# Designing a Minibinder Against YggX, Swap by Swap

The target was the Fe(2+)-trafficking protein YggX from *Vibrio*; the sequence used here may be one domain of it.

Target sequence: MKTILCAKYGKELEALPKPPIKGELGEKVYQKLSAKGWRLWQMCQTIIINDQGLNLMEDGAIAHVMESLSEFLESNEIEKELLNKLVKQDVELPDDLLAIAKERGLLDESDDKKLEPEDMFYEA

The binder was a minibinder, a small helical protein of 91 residues.

Starting design: HRKLTIKEVQEIIAILKEIARIANQLLSAGASVSKVKKFIRKALPVLRELIEIMDKSDNKDPDDEATKLVDFAYFLAPILINLGETYLANN

In silico complex, binder last:
Amino acid sequence: MKTILCAKYGKELEALPKPPIKGELGEKVYQKLSAKGWRLWQMCQTIIINDQGLNLMEDGAIAHVMESLSEFLESNEIEKELLNKLVKQDVELPDDLLAIAKERGLLDESDDKKLEPEDMFYEA
Amino acid sequence: HRKLTIKEVQEIIAILKEIARIANQLLSAGASVSKVKKFIRKALPVLRELIEIMDKSDNKDPDDEATKLVDFAYFLAPILINLGETYLANN
Repeated sequence: MKTILCAKYGKELEALPKPPIKGELGEKVYQKLSAKGWRLWQMCQTIIINDQGLNLMEDGAIAHVMESLSEFLESNEIEKELLNKLVKQDVELPDDLLAIAKERGLLDESDDKKLEPEDMFYEA
Repeated sequence: HRKLTIKEVQEIIAILKEIARIANQLLSAGASVSKVKKFIRKALPVLRELIEIMDKSDNKDPDDEATKLVDFAYFLAPILINLGETYLANN
């Protein structure tokens, strides 16, 4: 099992098996993020789409998500604002994100929530 | 490996957008979880096949319109897979 120092978690975690997208951005993801780091991005991506009401049928929406990934990769930590949004969006959190959120004082006893199905897919 | 034409990539993008449109339509119409899950299970293999087609493409010139369309489609397809897989995991 190959590991890398994950830019977001700051520790050695299982690497991605291959770049998950094409091009320079995909290579950057592959070199900077563990598999868990990529999963964190996927959760962030869902939040961005839901919060901003992005219509994926519009090309500008895709460009916006691309820019957000670039910004995500430039940060070497899991941002407090991202954790807060994950908690508030009723997203079921992985155990290690829950631990980090508790460490930062972002959880109370009722924070295990699930994503609503209608919030996954925005209107065409 | 060969270069995909603009028309070929436009067809791929149209398929991706149609998958997104149908999913949104089902959710907006209040389709059952079972019906939405059935659609997603059929759509995921199509999305993965389209990714494989683009993986094998030789479109590498960043100034070429077909390459720009491939890069766009290759970014969009995994988003749809992520949203679909998330729905299946949570329902």

Every structure and every verdict on binding in these notes was computed, and none was measured at the bench.

The starting design sat on a patch of the target made from two loop segments, around Ile21 to Lys22 and Leu56 to Met57, and two helical stretches, around Gln42 to Thr46 and Asp59 to Met66. Most of the binder's contacts came from its third helix. There Phe72, Phe75, Leu76 and Ile79 formed a greasy strip against target residues such as Ile62 and Val65, and Tyr74 covered the target's Ile21 and Lys22. Further along, the side chain of Asn82 hydrogen-bonded to the target's Gln42 backbone and to Gln45 and Thr46, beside Leu83 on Thr46. The first helix added a salt bridge from Lys17 to the target's Asp59, and Arg21 lay against Met57. In the second helix, the backbone of Met54 hydrogen-bonded to the target's Lys22.

Each step below changed one or more binder residues in the best design so far, called the template. Before reading past the swaps, try to guess what they did.

## 1. Met54, Phe72 and Ile79

This step put lysine in place of Met54, tyrosine in place of Phe72 and serine in place of Ile79. Together they were predicted to weaken binding greatly, so the starting design remained the template. Phe72 had rested on the target's Ile62, and Ile79 had touched Gln45, Leu56 and Val65. The variant had no placement reliable enough to show what the new side chains did. A likely factor is that serine, small and polar, was a poor substitute for isoleucine beside Leu56 and Val65, but the three swaps cannot be separated.

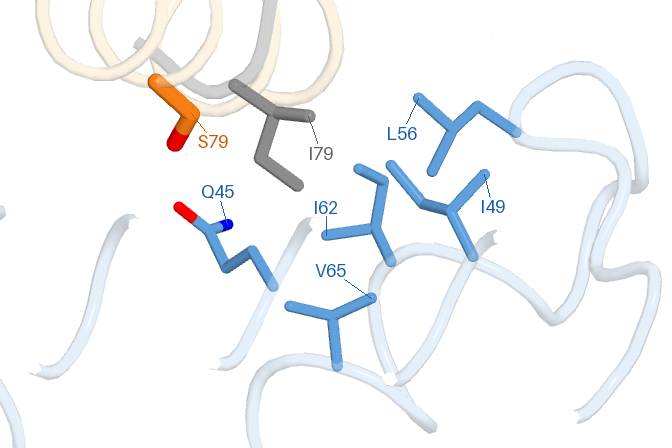
Serine (orange) in place of the binder's Ile79 (gray), with target residues Gln45, Ile49, Leu56, Ile62 and Val65 in blue. Each close-up shows one of several predicted models, with close polar atoms joined by dashes; the text follows the consensus of the predictions, so the two can differ.

## 2. Ala20 and Asp71

Here valine took the place of Ala20 on the first helix, and asparagine the place of Asp71 on the third. Predicted affinity rose, and the double variant became the new template. Neither original residue had a lasting contact with the target. Val20 now lay against the target's Leu56 and Met57, while Asn71 met Lys22. Valine's larger nonpolar side chain probably suited its two greasy neighbors, though the gain belongs to the pair of swaps.

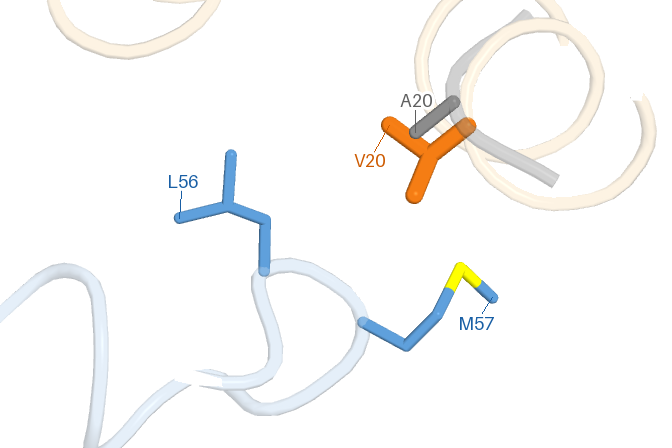
Valine (orange) in place of the binder's Ala20 (gray), with target residues Leu56 and Met57 in blue.

## 3. Ala23, Asn24 and Asn82

The swaps were methionine in place of Ala23, glutamine in place of Asn24 and tryptophan in place of Asn82. The trio was predicted to weaken binding greatly, and the template stood. Ala23 had made no lasting contact, and Asn24 had only grazed the target's Asn55 and Met57. Asn82 had done more, hydrogen-bonding to the Gln42 backbone and to Gln45 and Thr46. No dependable pose survived to show the new contacts. Tryptophan, bulky and mostly nonpolar, may have been a poor stand-in for a small amide in this polar corner, but the other two swaps could also have contributed.

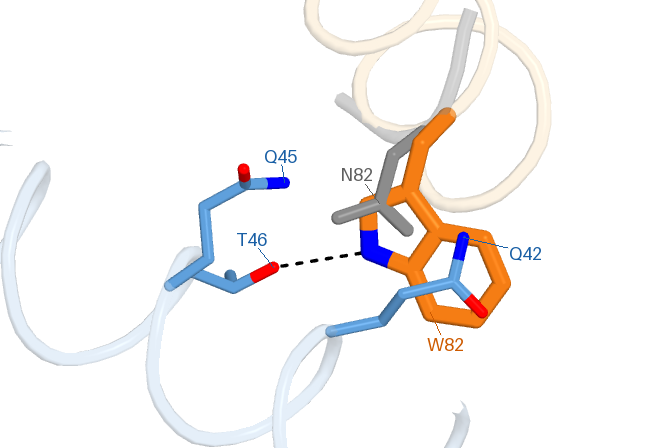
Tryptophan (orange) in place of the binder's Asn82 (gray), with target residues Gln42, Gln45 and Thr46 in blue.

## 4. Gly84

A single swap placed tryptophan in place of Gly84, near the end of the third helix. Binding was predicted to weaken, and the template was kept. Neither the glycine nor the tryptophan had a lasting contact with the target. The differences lay elsewhere: Leu76 gained Leu56, while Lys17 lost its salt bridge with Asp59, Arg21 left Met57, and Asn82 lost its hydrogen bond to Gln45. These losses fit the poorer result, but the contacts do not show how the tryptophan would have caused them.

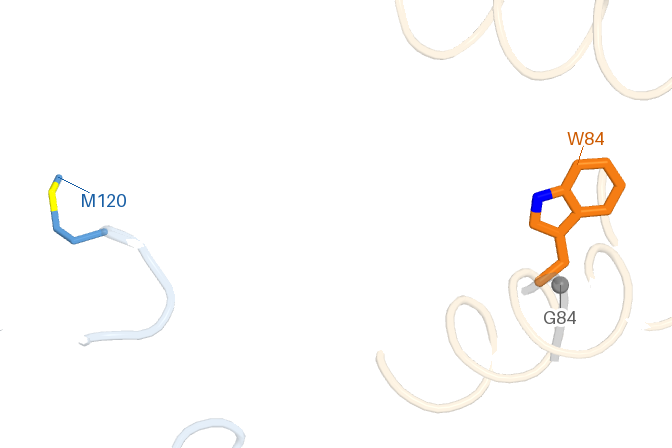
Tryptophan (orange) in place of the binder's Gly84 (gray), with target residue Met120 in blue.

## 5. Leu76

Tyrosine in place of Leu76 was the only swap. Predicted affinity rose by a large margin, and the variant became the new template. Leu76, in the middle of the third helix, had made only slight contact with the target's Ile62. Tyr76 lay against Ile62 more fully, and its side chain also hydrogen-bonded to the backbone of Leu56. Ile79, nearby on the binder, picked up Val65. Tyrosine probably suited the spot because it joins an aromatic ring to a polar hydroxyl, meeting a greasy side chain and a polar backbone at once.

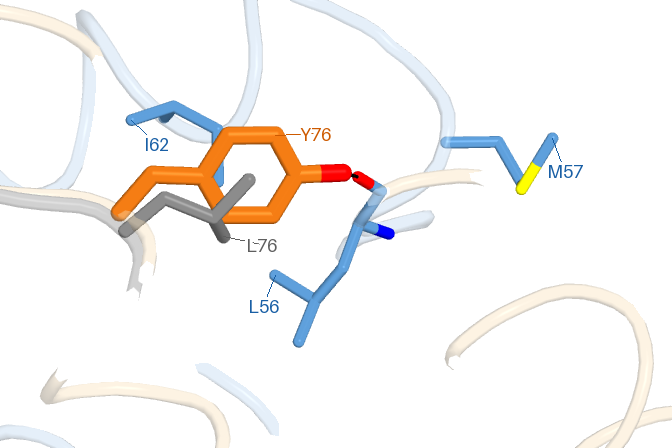
Tyrosine (orange) in place of the binder's Leu76 (gray), with target residues Leu56, Met57 and Ile62 in blue.

## 6. Val20, Phe72 and Ile79

This step combined leucine in place of Val20, histidine in place of Phe72 and serine in place of Ile79. The combination was predicted to weaken binding greatly, leaving the template unchanged. In the template, Val20 covered the target's Leu56 and Met57, Phe72 touched Asp59 and Ile62, and Ile79 touched Gln45 and Val65. The new pose was too uncertain to read. Two nonpolar residues had become polar in a greasy part of the interface, which may account for much of the drop, but no single swap can be blamed.

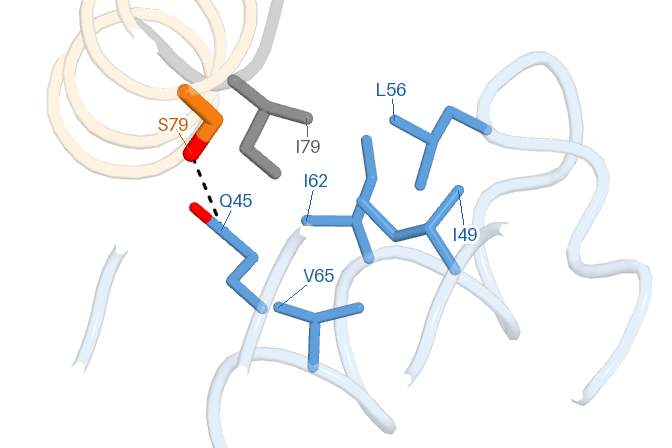
Serine (orange) in place of the binder's Ile79 (gray), with target residues Gln45, Ile49, Leu56, Ile62 and Val65 in blue.

## 7. Arg21, Ser57 and Leu80

Glutamine went in place of Arg21, glycine in place of Ser57 and isoleucine in place of Leu80. Predicted affinity fell, and the template carried on. Gln21 still lay against the target's Met57, and Gly57 touched Lys22 as lightly as Ser57 had. Leu80's slight contact with Leu56 disappeared. Elsewhere Ile79 gained Leu56, but Val20 lost it and Phe72 lost Asp59. These modest shifts do not single out a cause.

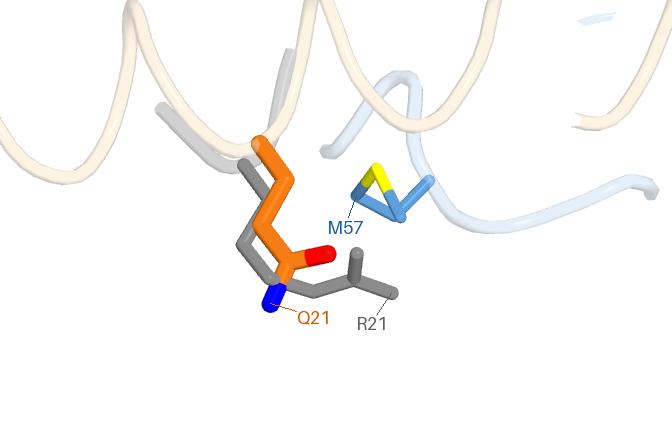
Glutamine (orange) in place of the binder's Arg21 (gray), with target residue Met57 in blue.

## 8. Phe75 and Ile79

Isoleucine in place of Phe75 was paired with histidine in place of Ile79. The pair was predicted to weaken binding greatly, and the template held its place. Phe75 had been a broad anchor, reaching the target's Ile21, Ile62, Val65 and Met66, while Ile79 touched Gln45 and Val65. The new contacts could not be read with confidence. Isoleucine is nonpolar but lacks phenylalanine's large flat ring, and histidine is more polar than isoleucine. Either change could have hurt.

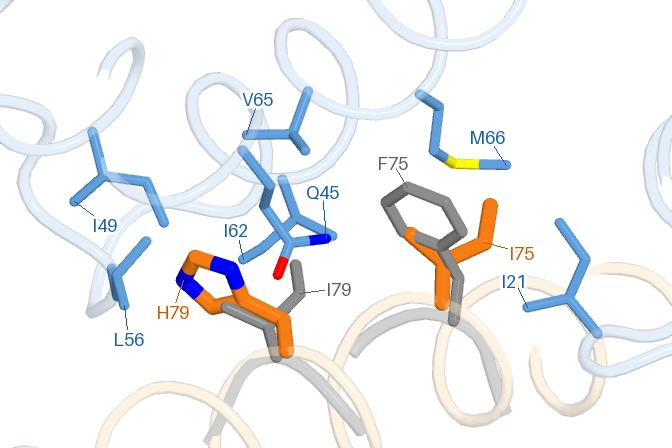
Isoleucine in place of the binder's Phe75 and histidine in place of Ile79, laid onto the earlier design's pose, with target residues Ile21, Gln45, Ile49, Leu56, Ile62, Val65 and Met66.

## 9. Leu83

Alanine in place of Leu83 was tested alone. It was predicted to weaken binding greatly, so the template did not change. Leu83 sat toward the end of the third helix and, in this template, rested on the target's Ile49. The variant gave no pose firm enough to interpret. Because nothing else was altered, the drop belongs to this swap. Alanine's side chain was probably too short to keep the contact with Ile49.

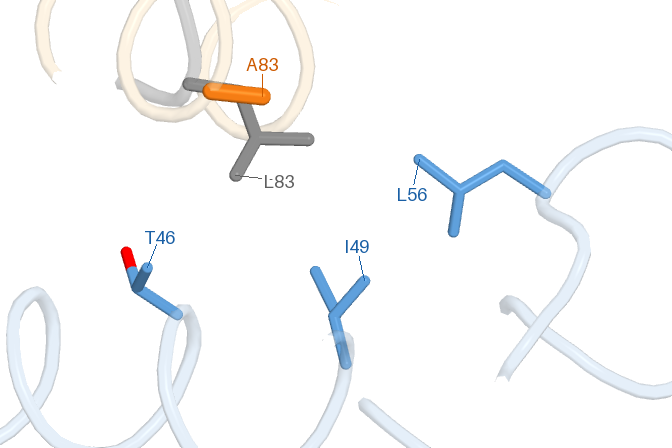
Alanine (orange) in place of the binder's Leu83 (gray), with target residues Thr46, Ile49 and Leu56 in blue.

## 10. Asn71 and Leu83

Two swaps were made: arginine in place of Asn71 and phenylalanine in place of Leu83. Predicted affinity fell steeply, and the template was retained. Yet both new residues kept the old contacts and added to them. Arg71 met the target's Lys22 and Gly23, and Phe83 met Thr46 and Ile49. Ile79 exchanged Val65 for Leu56, and Asn82 lost its hydrogen bond to Gln45. One possible factor is repulsion between the positive charges of Arg71 and Lys22; otherwise the contacts do not explain so large a fall.

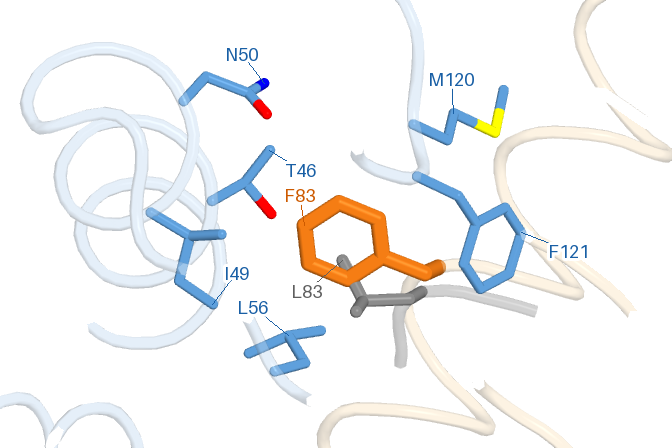
Phenylalanine (orange) in place of the binder's Leu83 (gray), with target residues Thr46, Ile49, Asn50, Leu56, Met120 and Phe121 in blue.

## 11. Asn71 and Tyr76

Tyrosine in place of Asn71 came together with phenylalanine in place of Tyr76. Predicted affinity stayed about level, and the template was not replaced. Tyr71 kept contact with the target's Lys22 and reached Gly23 as well. Phe76 stayed on Ile62 but lost the hydrogen bond to the Leu56 backbone, as expected for a ring without a hydroxyl. A small gain at one position may have offset a loss at the other, but this pair alone could not settle that.

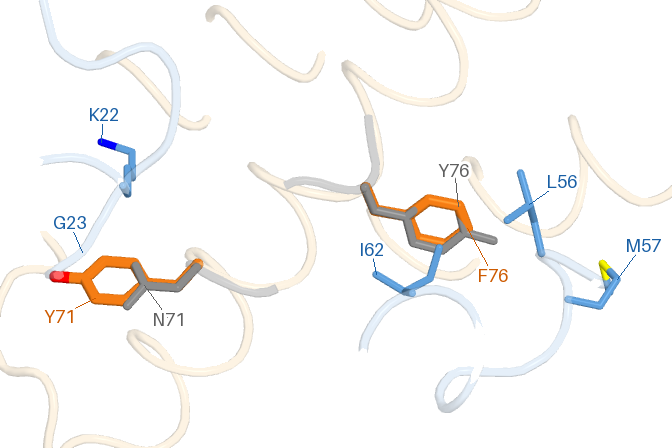
Phenylalanine in place of the binder's Tyr76 and tyrosine in place of Asn71 (new side chains orange, old gray), with target residues Lys22, Gly23, Leu56, Met57 and Ile62 in blue.

## 12. Phe75 and Leu80

The swaps were tyrosine in place of Phe75 and alanine in place of Leu80. Together they were predicted to weaken binding greatly, and the template remained. Tyr75 kept the target's Ile21 and Met66 and gained a hydrogen bond to the Lys22 backbone, but lost Ile62 and Val65. Ala80 gave up a slight touch on Leu56. Tyr76, Ile79 and Leu83 all gained Leu56, whereas Val20 lost it, and Val70 and Asn71 both lost Lys22. The added hydroxyl was probably unwelcome in a mostly nonpolar pocket, where one new hydrogen bond did not make up for the contacts lost.

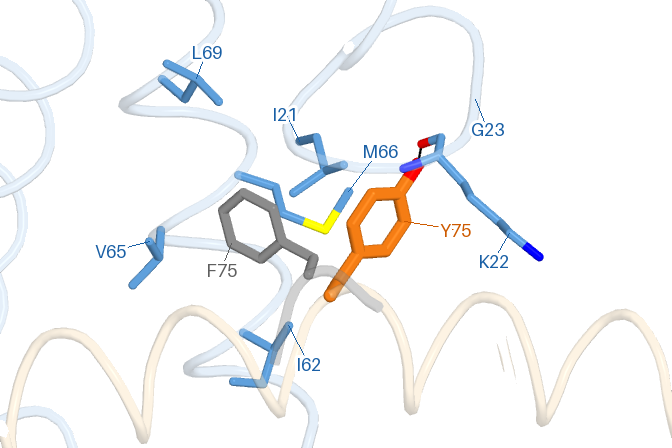
Tyrosine (orange) in place of the binder's Phe75 (gray), with target residues Ile21, Lys22, Gly23, Ile62, Val65, Met66 and Leu69 in blue.

## 13. Phe72 and Tyr76

Lysine replaced Phe72, written here as lysine in place of Phe72, alongside phenylalanine in place of Tyr76. Predicted affinity dropped by a large margin, and the template was kept. Lys72 formed a salt bridge with the target's Asp59 but lost Ile62. Phe76 held on to Ile62 without the hydrogen bond to the Leu56 backbone. Opposite charges did meet, yet that attraction probably did not repay the loss of nonpolar contact at position 72.

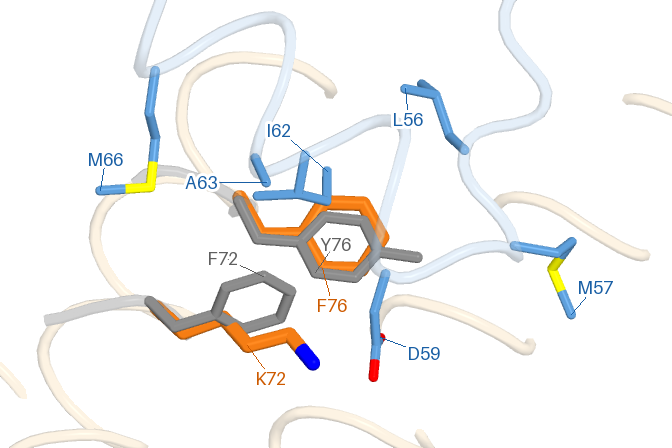
Phenylalanine in place of the binder's Tyr76 and lysine in place of Phe72 (new side chains orange, old gray), with target residues Leu56, Met57, Asp59, Ile62, Ala63 and Met66 in blue.

## 14. Ile79, Leu80 and Asn82

This step placed threonine in place of Ile79, lysine in place of Leu80 and valine in place of Asn82. The three were predicted to weaken binding greatly, and the template survived. Ile79 had touched the target's Gln45 and Val65, Leu80 had skimmed Leu56, and Asn82 had hydrogen-bonded to the Gln42 backbone, Gln45 and Thr46. No trustworthy new pose was available. Valine cannot form side-chain hydrogen bonds, so losing the amide is one plausible cause among three.

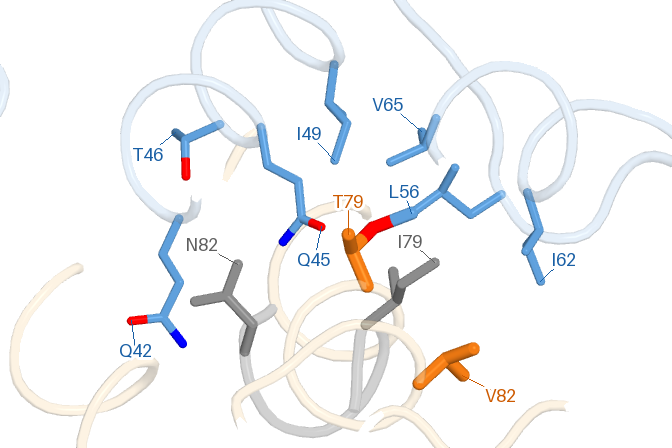
Threonine in place of the binder's Ile79 and valine in place of Asn82 (new side chains orange, old gray), with target residues Gln42, Gln45, Thr46, Ile49, Leu56, Ile62 and Val65 in blue.

## 15. Asp55 and Tyr76

Threonine in place of Asp55 was joined by tryptophan in place of Tyr76. The pair was predicted to weaken binding greatly, so the template stayed put. Asp55, at the end of the second helix, had formed a salt bridge with the target's Lys18; uncharged Thr55 could not, and only brushed Lys22. Trp76 kept both the hydrogen bond to the Leu56 backbone and the contact with Ile62, and added Met57. Ser57 and Phe72 also gained contacts, while Lys17, Val70 and Asn82 each lost one. The lost salt bridge is a reasonable suspect, but the tryptophan is not cleared.

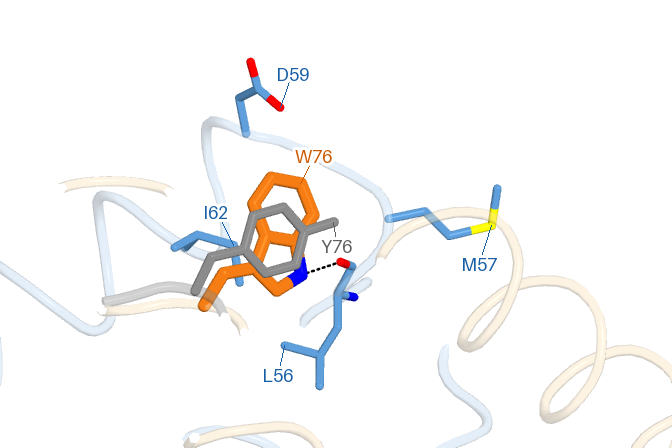
Tryptophan (orange) in place of the binder's Tyr76 (gray), with target residues Leu56, Met57, Asp59 and Ile62 in blue.

## 16. Tyr76

Phenylalanine in place of Tyr76 was now tried by itself. Predicted affinity fell, and the template was unchanged. The ring still lay on the target's Ile62, but the hydrogen bond to the Leu56 backbone was gone. Since the two side chains differ only by a hydroxyl, that group probably accounted for the difference. The result also suggests that Tyr71 helped offset this loss in step 11.

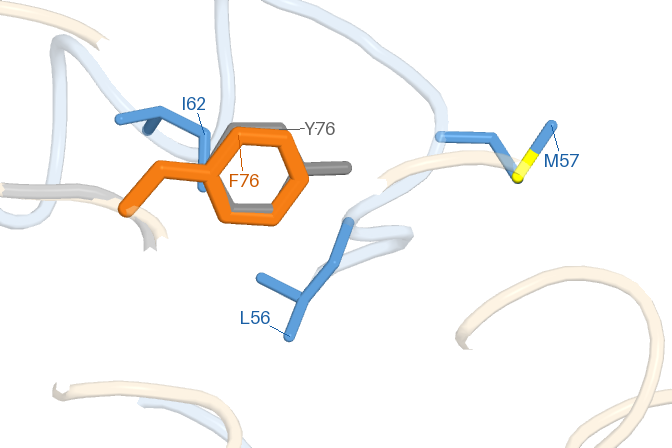
Phenylalanine (orange) in place of the binder's Tyr76 (gray), with target residues Leu56, Met57 and Ile62 in blue.

## 17. Pro78, Leu83 and Thr86

Alanine in place of Pro78, arginine in place of Leu83 and glutamate in place of Thr86 were combined. Predicted affinity rose, and the triple variant became the new template. Ala78 made a faint contact with the target's Ile21. Arg83 stayed on Ile49 and added a hydrogen bond to Asn50, while Glu86 both touched and hydrogen-bonded to Thr46, where Thr86 had made no lasting contact. There were costs: Phe75 lost Ile62, Ile79 lost Gln45, and Asn82 lost its hydrogen bond to the Gln42 backbone. Longer polar side chains probably suited the polar residues at this edge, though credit must be shared among the three swaps.

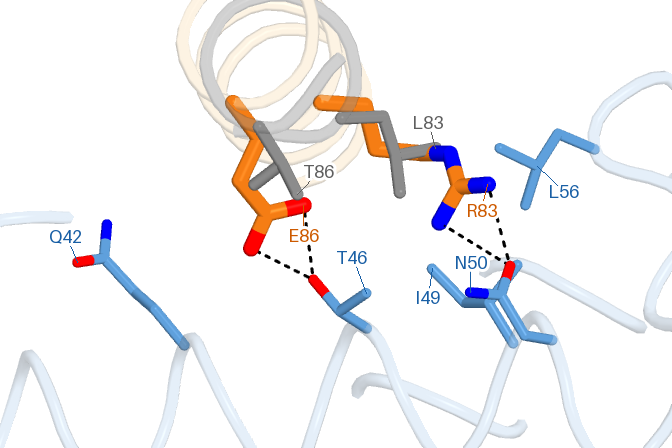
Arginine in place of the binder's Leu83 and glutamate in place of Thr86 (new side chains orange, old gray), with target residues Gln42, Thr46, Ile49, Asn50 and Leu56 in blue.

## The Overall Best Design

The template from step 17 was the best of the run, and it was predicted to bind far more strongly than the starting design.

Final design: HRKLTIKEVQEIIAILKEIVRIANQLLSAGASVSKVKKFIRKALPVLRELIEIMDKSDNKDPDDEATKLVNFAYFYAAILINRGEEYLANN

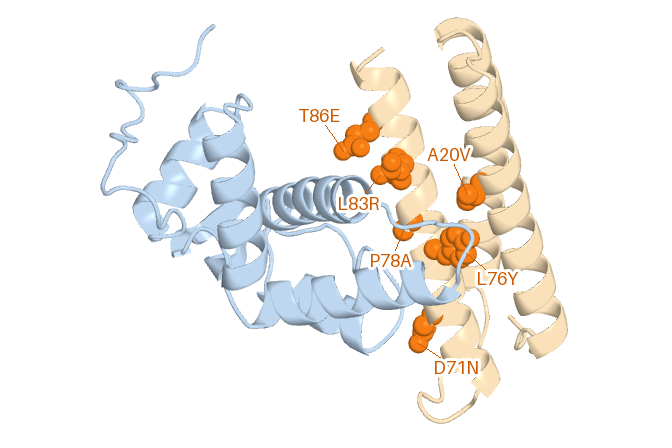
The whole final complex, with the target in pale blue, the binder in pale orange, and the side chains that differ from the start as orange spheres.

## What This Target Wants From a Binder

The predictions favor a third helix with a nonpolar face set against the target's Ile21, Ile62, Val65 and Met66. Phenylalanine at binder positions 72 and 75 and isoleucine at 79 carried that face. Every replacement tried at these three positions accompanied a large predicted loss. Each came with other swaps, so the advice to avoid polar groups at 72 and 79, and to keep the full phenylalanine at 75, is well supported but not isolated.

Position 76 gave the clearest lesson. The predictions favor tyrosine, whose ring covers Ile62 while its hydroxyl reaches the Leu56 backbone. Leucine and phenylalanine each fared worse in direct comparisons.

At the helix's far end, position 83 needs a side chain long enough to reach Ile49. Alanine alone was predicted to be very costly, and arginine appeared in the best design, alongside glutamate at 86 facing Thr46. Asparagine at 82 is best kept, although its role is less certain: tryptophan and valine appeared only in poor combinations, yet the final design improved even as a hydrogen bond there was lost.

Around the rim, the predictions favor valine at 20 against Leu56 and Met57, and charges that oppose the target's: Lys17 toward Asp59 and Asp55 toward Lys18. Lys17 was never swapped, and Asp55 was changed only in company. Near Lys22, asparagine at 71 served well and tyrosine may also be tolerated, while arginine came with a large loss in a pair. Finally, bulk at position 84 is best avoided, since tryptophan there was predicted to weaken binding without touching the target.